The surface this nanobody covers on its target, a CdiI immunity protein domain-containing protein from the Rhizobium/Agrobacterium group, is mostly helical. An acidic patch lies beside an exposed tyrosine, followed by a loop arginine and an alanine-rich stretch. All structures and outcomes here are computed predictions, not assay results.

Target: MPEMDFNTWKNLPPVEDIAYRLRFATALAQSQDWNDYTARFIAANDDDGQMIKAARELFGDLETEERPILAAMLHAADFSGIADELSENMTWWRFSRIGGENATAVALAILRQRR

Starting nanobody: QVQLQESGGGLVQAGGSLRLSCAASGYTVSDIVMGWYRQAPGKEREFVAAILVSGRTYYADSVKGRFTISRDNAKNTVYLQMNSLKPEDTAVYYCAAEVYEDGINEYYWGQGTQVTVSS

A model of the two together, with the target as the first chain:
């Protein structure tokens, strides 16, 4: 059910909040599936790396519980190298302390099942 | 292309209320992020409120509890209800739309409407 998982994911409050702070909320809302989300994110970054620059700045401002969500969103957009870089100090212990919609936001972005 | 037309500005005494309207064309307001910004003389334009596609709303700390953003999809219009107005709220208020075009997120702005709050 990849489209069902994507539609659930994009409407999670923590996902929408981070997208809004990246000025990417309209693009996320209009995205039809994981491939479309990835294509839109990549296209928005092609202008001198603007999306990645914004993501790096936002990561520093995020609360501990929010940082894994941004890293997972970057992974889902095919920026796994950036996600790994930003996640260097995260542990499975810290992931185990994330609950509710935050945990769902991370899990679905990691799985991001494509057709 | 999107066009945004603000209305409802004016002069009001402190403690009073105004409702700003932003009529949009070119895009359906429920399909994009809509917001309000304001700019006082000699200051940078600042965020006031936003309503996301989901309907979730965000507010600047300075207006929380006093201002309410909403939308009427039938009229393709976004509103800013401003209550308990203060002289510090005096500014030109701009409607904004976050639009995704040609692989880029772009903000479109209205021409602005003046709100003046007197003591």
């Amino acid at each position: 059910m990849p489209e069902m998982d994507f539609n659930t994911w994009k409407n999670l409050p923590p996902v929408e909040d981070i997208a809004y702070r990246l000025r990417f909320a309209t693009a996320l809302a209009q995205s039809q599936d994981w491939n479309d989300y990835t294509a839109r994110f990549i296209a928005a970054n092609d202008d001198d790396g603007q999306m990645i620059k914004a993501a790096r700045e936002l990561f520093g401002d995020l609360e501990t519980e929010e940082r894994p969500i941004l890293a997972a969103m970057l992974h889902a957009a095919d920026f796994s190298g950036i996600a790994d870089e930003l996640s260097e100090n995260m542990t499975w212990w810290r992931f185990s302390r994330i609950g509710g919609e935050n945990a769902t936001a991370v899990a679905l972005a990691i799985l991001r099942q494509r057709r | 292309q999107v066009q945004l037309q603000e209305s409802g500005g004016g002069l009001v005494q402190a403690g009073g209320s105004l409702r700003l309207s932003c009529a949009a064309s070119g895009y359906t307001v429920s399909d994009i992020v809509m917001g309000w910004y304001r700019q006082a003389p000699g200051k940078e334009r600042e965020f006031v409120a936003a309503i996301l596609v989901s309907g979730r709303t965000y507010y600047a700390d300075s207006v929380k509890g006093r201002f309410t953003i909403s939308r009427d999809n039938a009229k393709n219009t976004v509103y800013l209800q401003m209550n308990s107005l203060k002289p510090e709220d005096t500014a030109v208020y701009y409607c904004a739309a976050e639009v995704y075009e040609d692989g880029i997120n772009e903000y479109y702005w209205g021409q602005g409407t003046q709100v003046t709050v007197s003591s």

Numbering runs sequentially along each chain, without an antibody scheme. Changes are always in the binder, and the residues it contacts are the target's.

The first mutant is Val33Trp/Tyr58Phe. In CDR1, Val33 rests against target Tyr20 and Ala25, and its backbone hydrogen-bonds to Thr26; in CDR2, Tyr58 bonds to Asp17 and touches Tyr20. Computed binding drops sharply, and no reliable pose emerges. Tryptophan may be too large for valine's place.

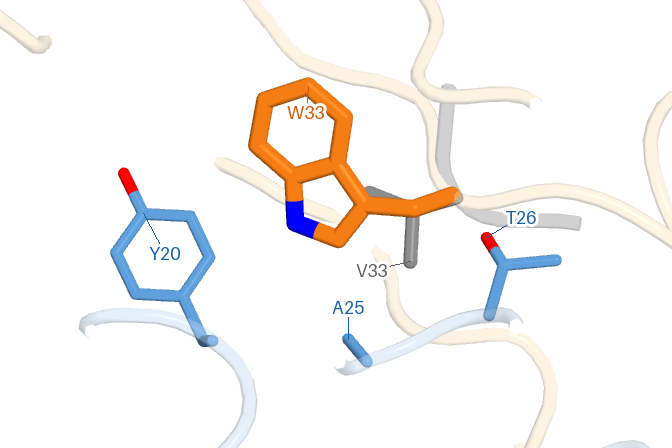
Val33Trp near Tyr20, Ala25 and Thr26, with the old side chain gray, the new one orange and target residues blue. Dashes in these pictures mark polar contacts in a single prediction; the discussion ignores those that don't recur across predictions.

Val33Trp/Asn105His/Tyr107Gly pairs that tryptophan with changes in CDR3, where Asn105 bonds to the backbone of target Arg23 and Tyr107 leans on the same residue. The set is predicted to be very damaging. With no dependable complex to inspect, crowding at 33 and lost packing at 107 are only possibilities.

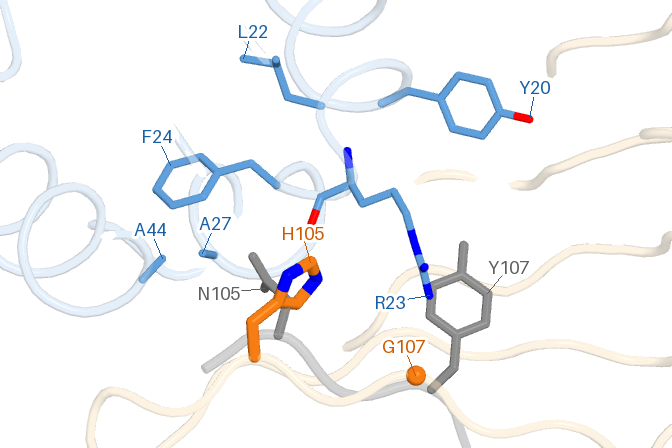
Asn105His/Tyr107Gly near target Arg23 and Phe24.

Leu52Phe/Ser54Asp alters CDR2, where Leu52 lies against target Glu16 and Tyr20, and Ser54 hydrogen-bonds to Glu16. By the model, this mutant is far less likely to bind than the start. Its placement is uncertain, but aspartate would plausibly repel Glu16.

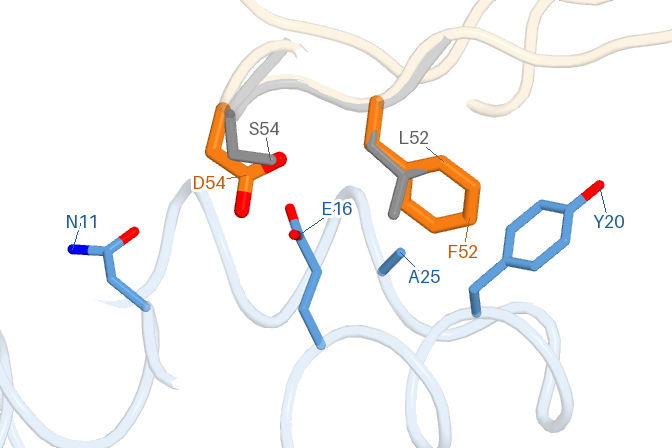
Leu52Phe/Ser54Asp overlaid on the earlier pose, near target Glu16 and Tyr20.

Next is Arg56Tyr/Tyr100His. Arg56 in CDR2 forms a salt bridge with target Glu16, touches Pro13 and bonds to the Asn11 backbone; Tyr100 in CDR3 lies against Ala27 and Arg40, bonding to the latter's backbone. Computed binding falls steeply, leaving no trustworthy pose. Removing a positive charge from beside the acidic patch may contribute.

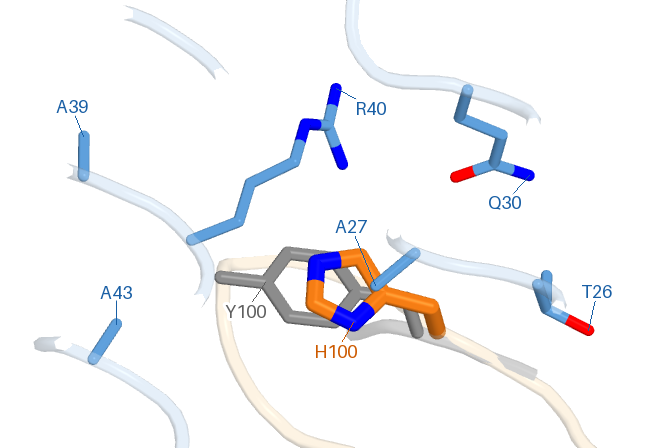
Tyr100His near target Ala27 and Arg40.

Leu52Phe/Ser54Asn/Tyr107Glu, again made from the start, revisits the residues facing target Glu16, Tyr20 and Arg23. It is predicted to be advantageous and becomes the best design so far. Phe52 keeps leucine's contacts and reaches Ala25, Asn54 bonds to both Asn11 and Glu16, and Glu107 forms a salt bridge with Arg23. The binder's framework residues Tyr37 and Phe47 now engage Tyr20, while its Tyr58 leaves Asp17 and Tyr20 for Glu16. Since Phe52 is accommodated here, aspartate looks like the earlier problem in Leu52Phe/Ser54Asp.

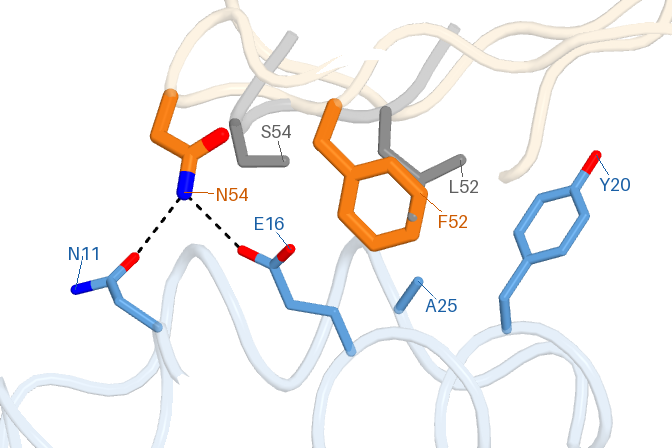
Leu52Phe/Ser54Asn with target Asn11, Glu16, Tyr20 and Ala25.

On this new background comes Tyr27Asn/Tyr58Phe/Tyr100Arg. Tyr27 in CDR1 has no stable contact, Tyr58 touches target Pro13 and bonds to Glu16, and Tyr100 meets Ala27 and Arg40. Computed binding goes down. Phe58 moves to Tyr20, and Arg100 turns toward Phe24, Ala44 and the Arg23 backbone. Losing the hydroxyl at 58 or the ring at 100 could be responsible.

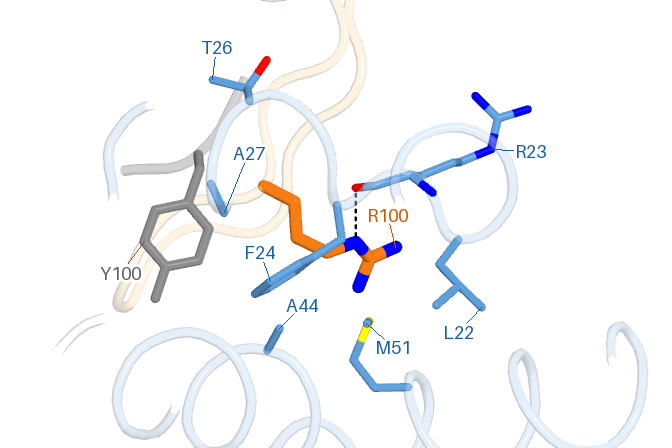
Tyr100Arg among target Arg23, Phe24, Ala27 and Ala44.

Ile32Thr/Phe52Tyr/Asn54Gln changes a CDR1 contact with target Thr26, the ring against Glu16, Tyr20 and Ala25, and the amide bonded to Asn11 and Glu16. The prediction is severe damage, without a credible pose. Each change is modest, so these sites may be sensitive to added polarity or length.

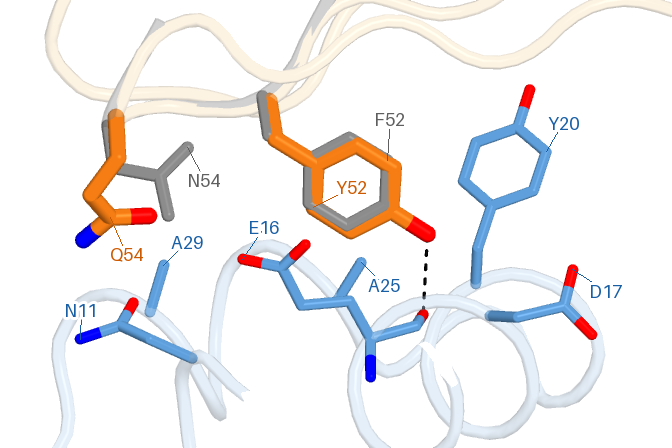
Phe52Tyr/Asn54Gln near target Asn11, Glu16 and Tyr20.

In Phe52Leu/Arg56Gln/Tyr58His, the ring on target Tyr20 reverts to leucine, and the binder's contacts with Pro13 and Glu16 at 56 and 58 are replaced. The model finds binding much less likely and cannot settle on a complex. Reduced packing and the loss of arginine's charge are reasonable suspects.

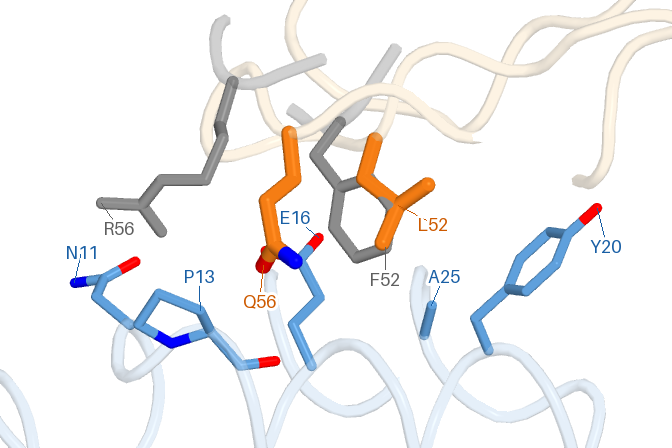
Phe52Leu/Arg56Gln near target Pro13, Glu16 and Tyr20.

Glu98Gln/Tyr100Phe/Ile104Arg lies wholly in CDR3. Glu98 hydrogen-bonds to the target backbone from Phe24 to Thr26, Tyr100 meets Ala27 and Arg40, and Ile104 has no lasting partner. Computed binding goes up, and all three changes are carried forward. Gln98 bonds to the backbone of Tyr20, Phe24 and Ala25, Phe100 keeps the ring's packing without the hydrogen bond, and Arg104 forms a salt bridge with Asp47. An amide can both donate and accept hydrogen bonds, which may suit this backbone better than a carboxylate, although its effect is not isolated.

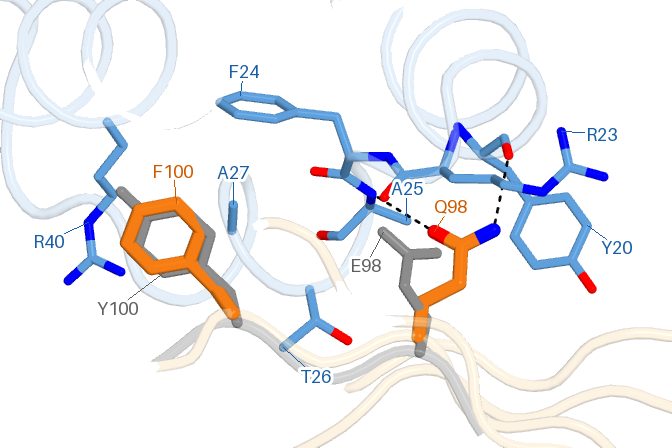
Glu98Gln/Tyr100Phe with target Tyr20, Phe24, Ala25 and Arg40.

Gln98Tyr/Glu107Phe puts aromatic rings in place of that amide and the acid paired with target Arg23. Against the new best design so far, it is predicted to be highly damaging. No pose is convincing; tyrosine probably cannot reproduce glutamine's backbone bonds, and phenylalanine cannot form a salt bridge.

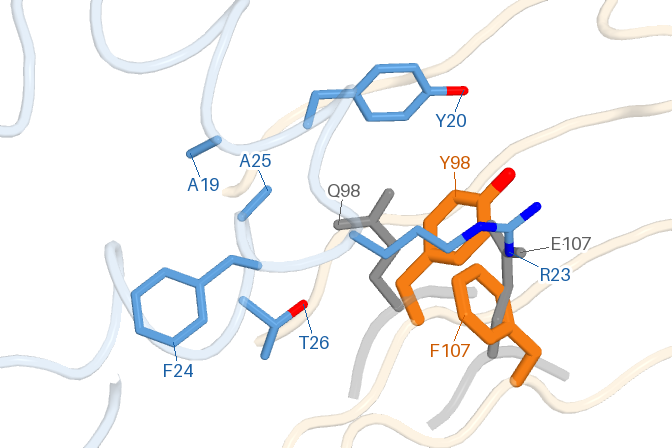
Gln98Tyr/Glu107Phe near target Tyr20, Arg23 and Phe24.

Val33Trp/Arg56Val/Tyr58Asn alters the valine on target Tyr20 and Ala25, along with the pair beside Pro13 and Glu16. Computed binding plunges, and the complex is unresolved. Every mutant carrying Trp33 has fared badly, which suggests crowding, though this one also loses Arg56.

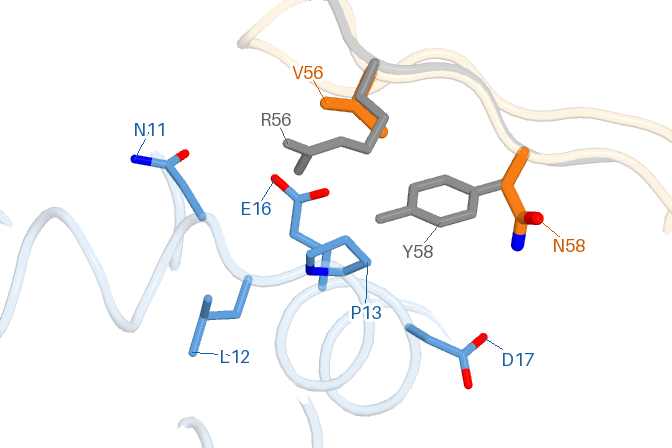
Arg56Val/Tyr58Asn overlaid on the earlier pose, near target Pro13, Glu16 and Asp17.

Tyr58Lys/Asn105Ala replaces the tyrosine on target Pro13 and Glu16 and an asparagine that now rests on Phe24. This mutant is more likely to bind, by the model, and becomes the best design so far. Lys58 forms a salt bridge with Asp17, while Ala105 only grazes Arg23, Phe24 and Ala44. Binder Arg56 also pairs with Asp17 and moves its hydrogen bond from the backbone of Asn11 to that of Pro13. Extra positive charge at the acidic patch is a plausible explanation, though alanine may contribute.

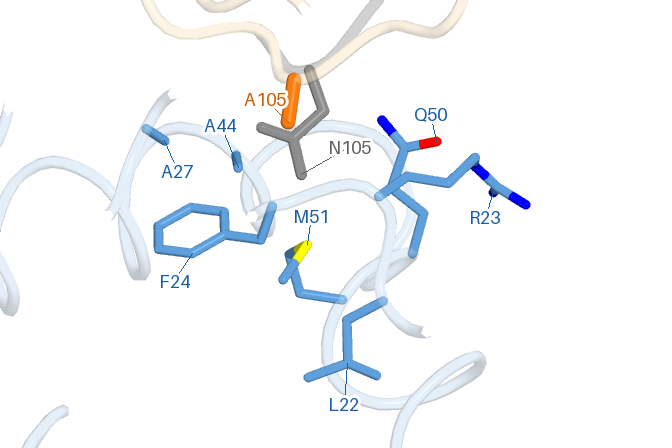
Asn105Ala near target Arg23, Phe24 and Ala44.

Val33Asn/Phe52Tyr/Lys58Ile changes two residues lying against target Tyr20 and Ala25, plus the lysine paired with Asp17. Predicted binding is far weaker, with no clear placement. Polar groups may be unwelcome in that packed region, and isoleucine offers the aspartate no charge.

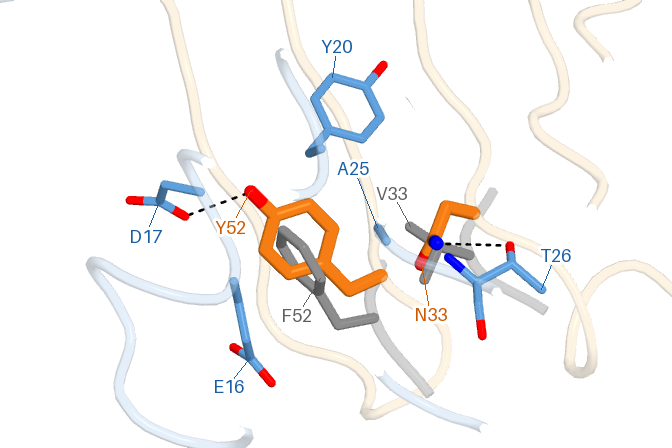
Val33Asn/Phe52Tyr around target Tyr20, Ala25 and Thr26.

In Arg56Ile/Gly103Trp/Glu107Thr, the old arginine bridges target Glu16 and Asp17, the CDR3 glycine bonds backbone to backbone with Ala44, and the glutamate touches Arg23. The combination is predicted to be strongly damaging and yields no reliable structure. Lost salt bridges could explain this, as could bulk where the loop approaches the target closely.

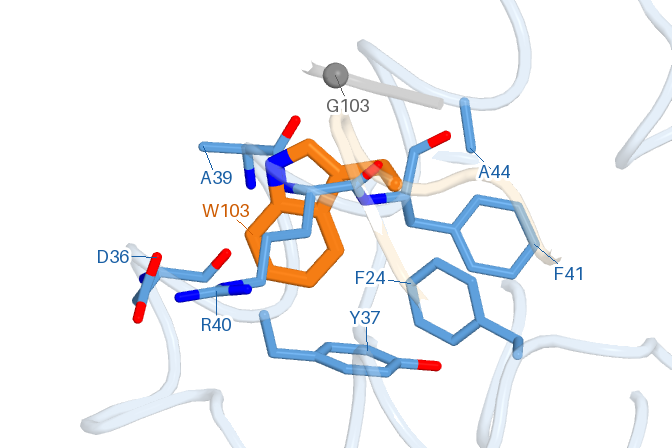
Gly103Trp overlaid on the earlier pose, near target Phe24, Arg40 and Ala44.

Ala50Leu/Lys58Thr/Gln98Ser affects a CDR2 contact with target Tyr20, a salt bridge to Asp17 and glutamine's bonds to the target backbone. Computed binding declines. Leu50 still touches Tyr20, but binder Tyr37 and Phe47 no longer pack against it. Thr58 has no persistent contact, and Ser98 keeps only its main-chain bond to Thr26, so both side chains seem too short to reach the old partners.

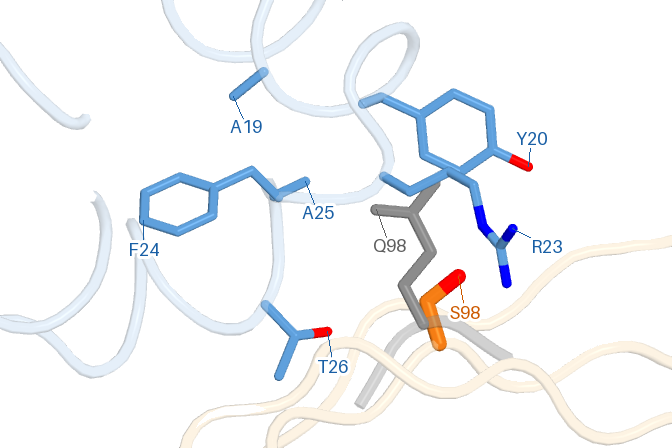
Gln98Ser near target Tyr20, Phe24, Ala25 and Thr26.

Gly35Ile/Arg56Trp/Phe100Gly replaces a CDR1 glycine that just brushes target Tyr20, the arginine at the acidic patch and the ring on Ala27 and Arg40. Binding becomes much less likely, by the model. The nanobody shifts: Ile35 meets Tyr20, Trp56 retains only Pro13, and Gly100 hardly reaches Thr26 and Ala27. Binder Glu101 and Asp102 pick up Arg40, but Ile32 loses Thr26, and Val33 loses Ala25 and its bond to Thr26. The new contacts apparently cannot make up for the lost packing and salt bridges.

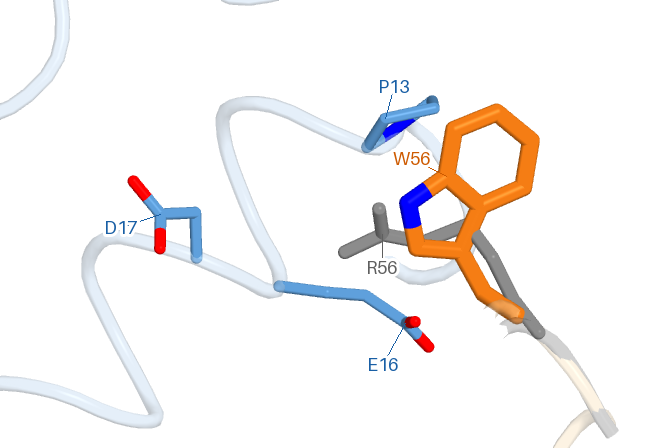
Arg56Trp beside target Pro13, Glu16 and Asp17.

The best design overall is Leu52Phe/Ser54Asn/Tyr58Lys/Glu98Gln/Tyr100Phe/Ile104Arg/Asn105Ala/Tyr107Glu. It has a confidently modelled interface and is predicted to be far more likely to bind than the start.

Final nanobody: QVQLQESGGGLVQAGGSLRLSCAASGYTVSDIVMGWYRQAPGKEREFVAAIFVNGRTKYADSVKGRFTISRDNAKNTVYLQMNSLKPEDTAVYYCAAQVFEDGRAEEYWGQGTQVTVSS

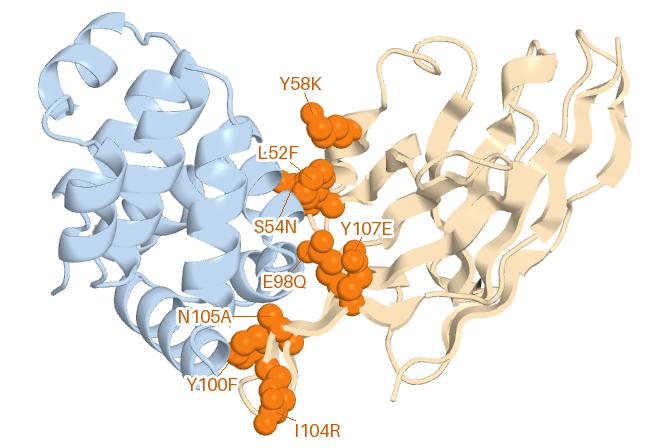
The final complex, with the target pale blue, the binder pale orange and side chains that differ from the start as orange spheres.

The predictions favor a binder that surrounds target Tyr20 with small nonpolar side chains at 33 and 50, phenylalanine at 52, and framework Tyr37 and Phe47. At the Glu16 and Asp17 patch, they favor positive charge from Arg56 and Lys58, with a short neutral amide at 54. In CDR3, they prefer glutamine at 98 to bond with the target backbone, a phenyl ring at 100 against Ala27 and Arg40, and glycine at 103 beside Ala44. Arg104 and Glu107 are less certain, since their salt bridges do not persist in the final model.

The changes to avoid, by the model, are bulk or polarity at 33, tyrosine at 52, an acid at 54, replacement of Arg56, a much shorter or bulkier residue at 98, and loss of the ring at 100. Because every mutant combines changes, each of these preferences is an inference from patterns.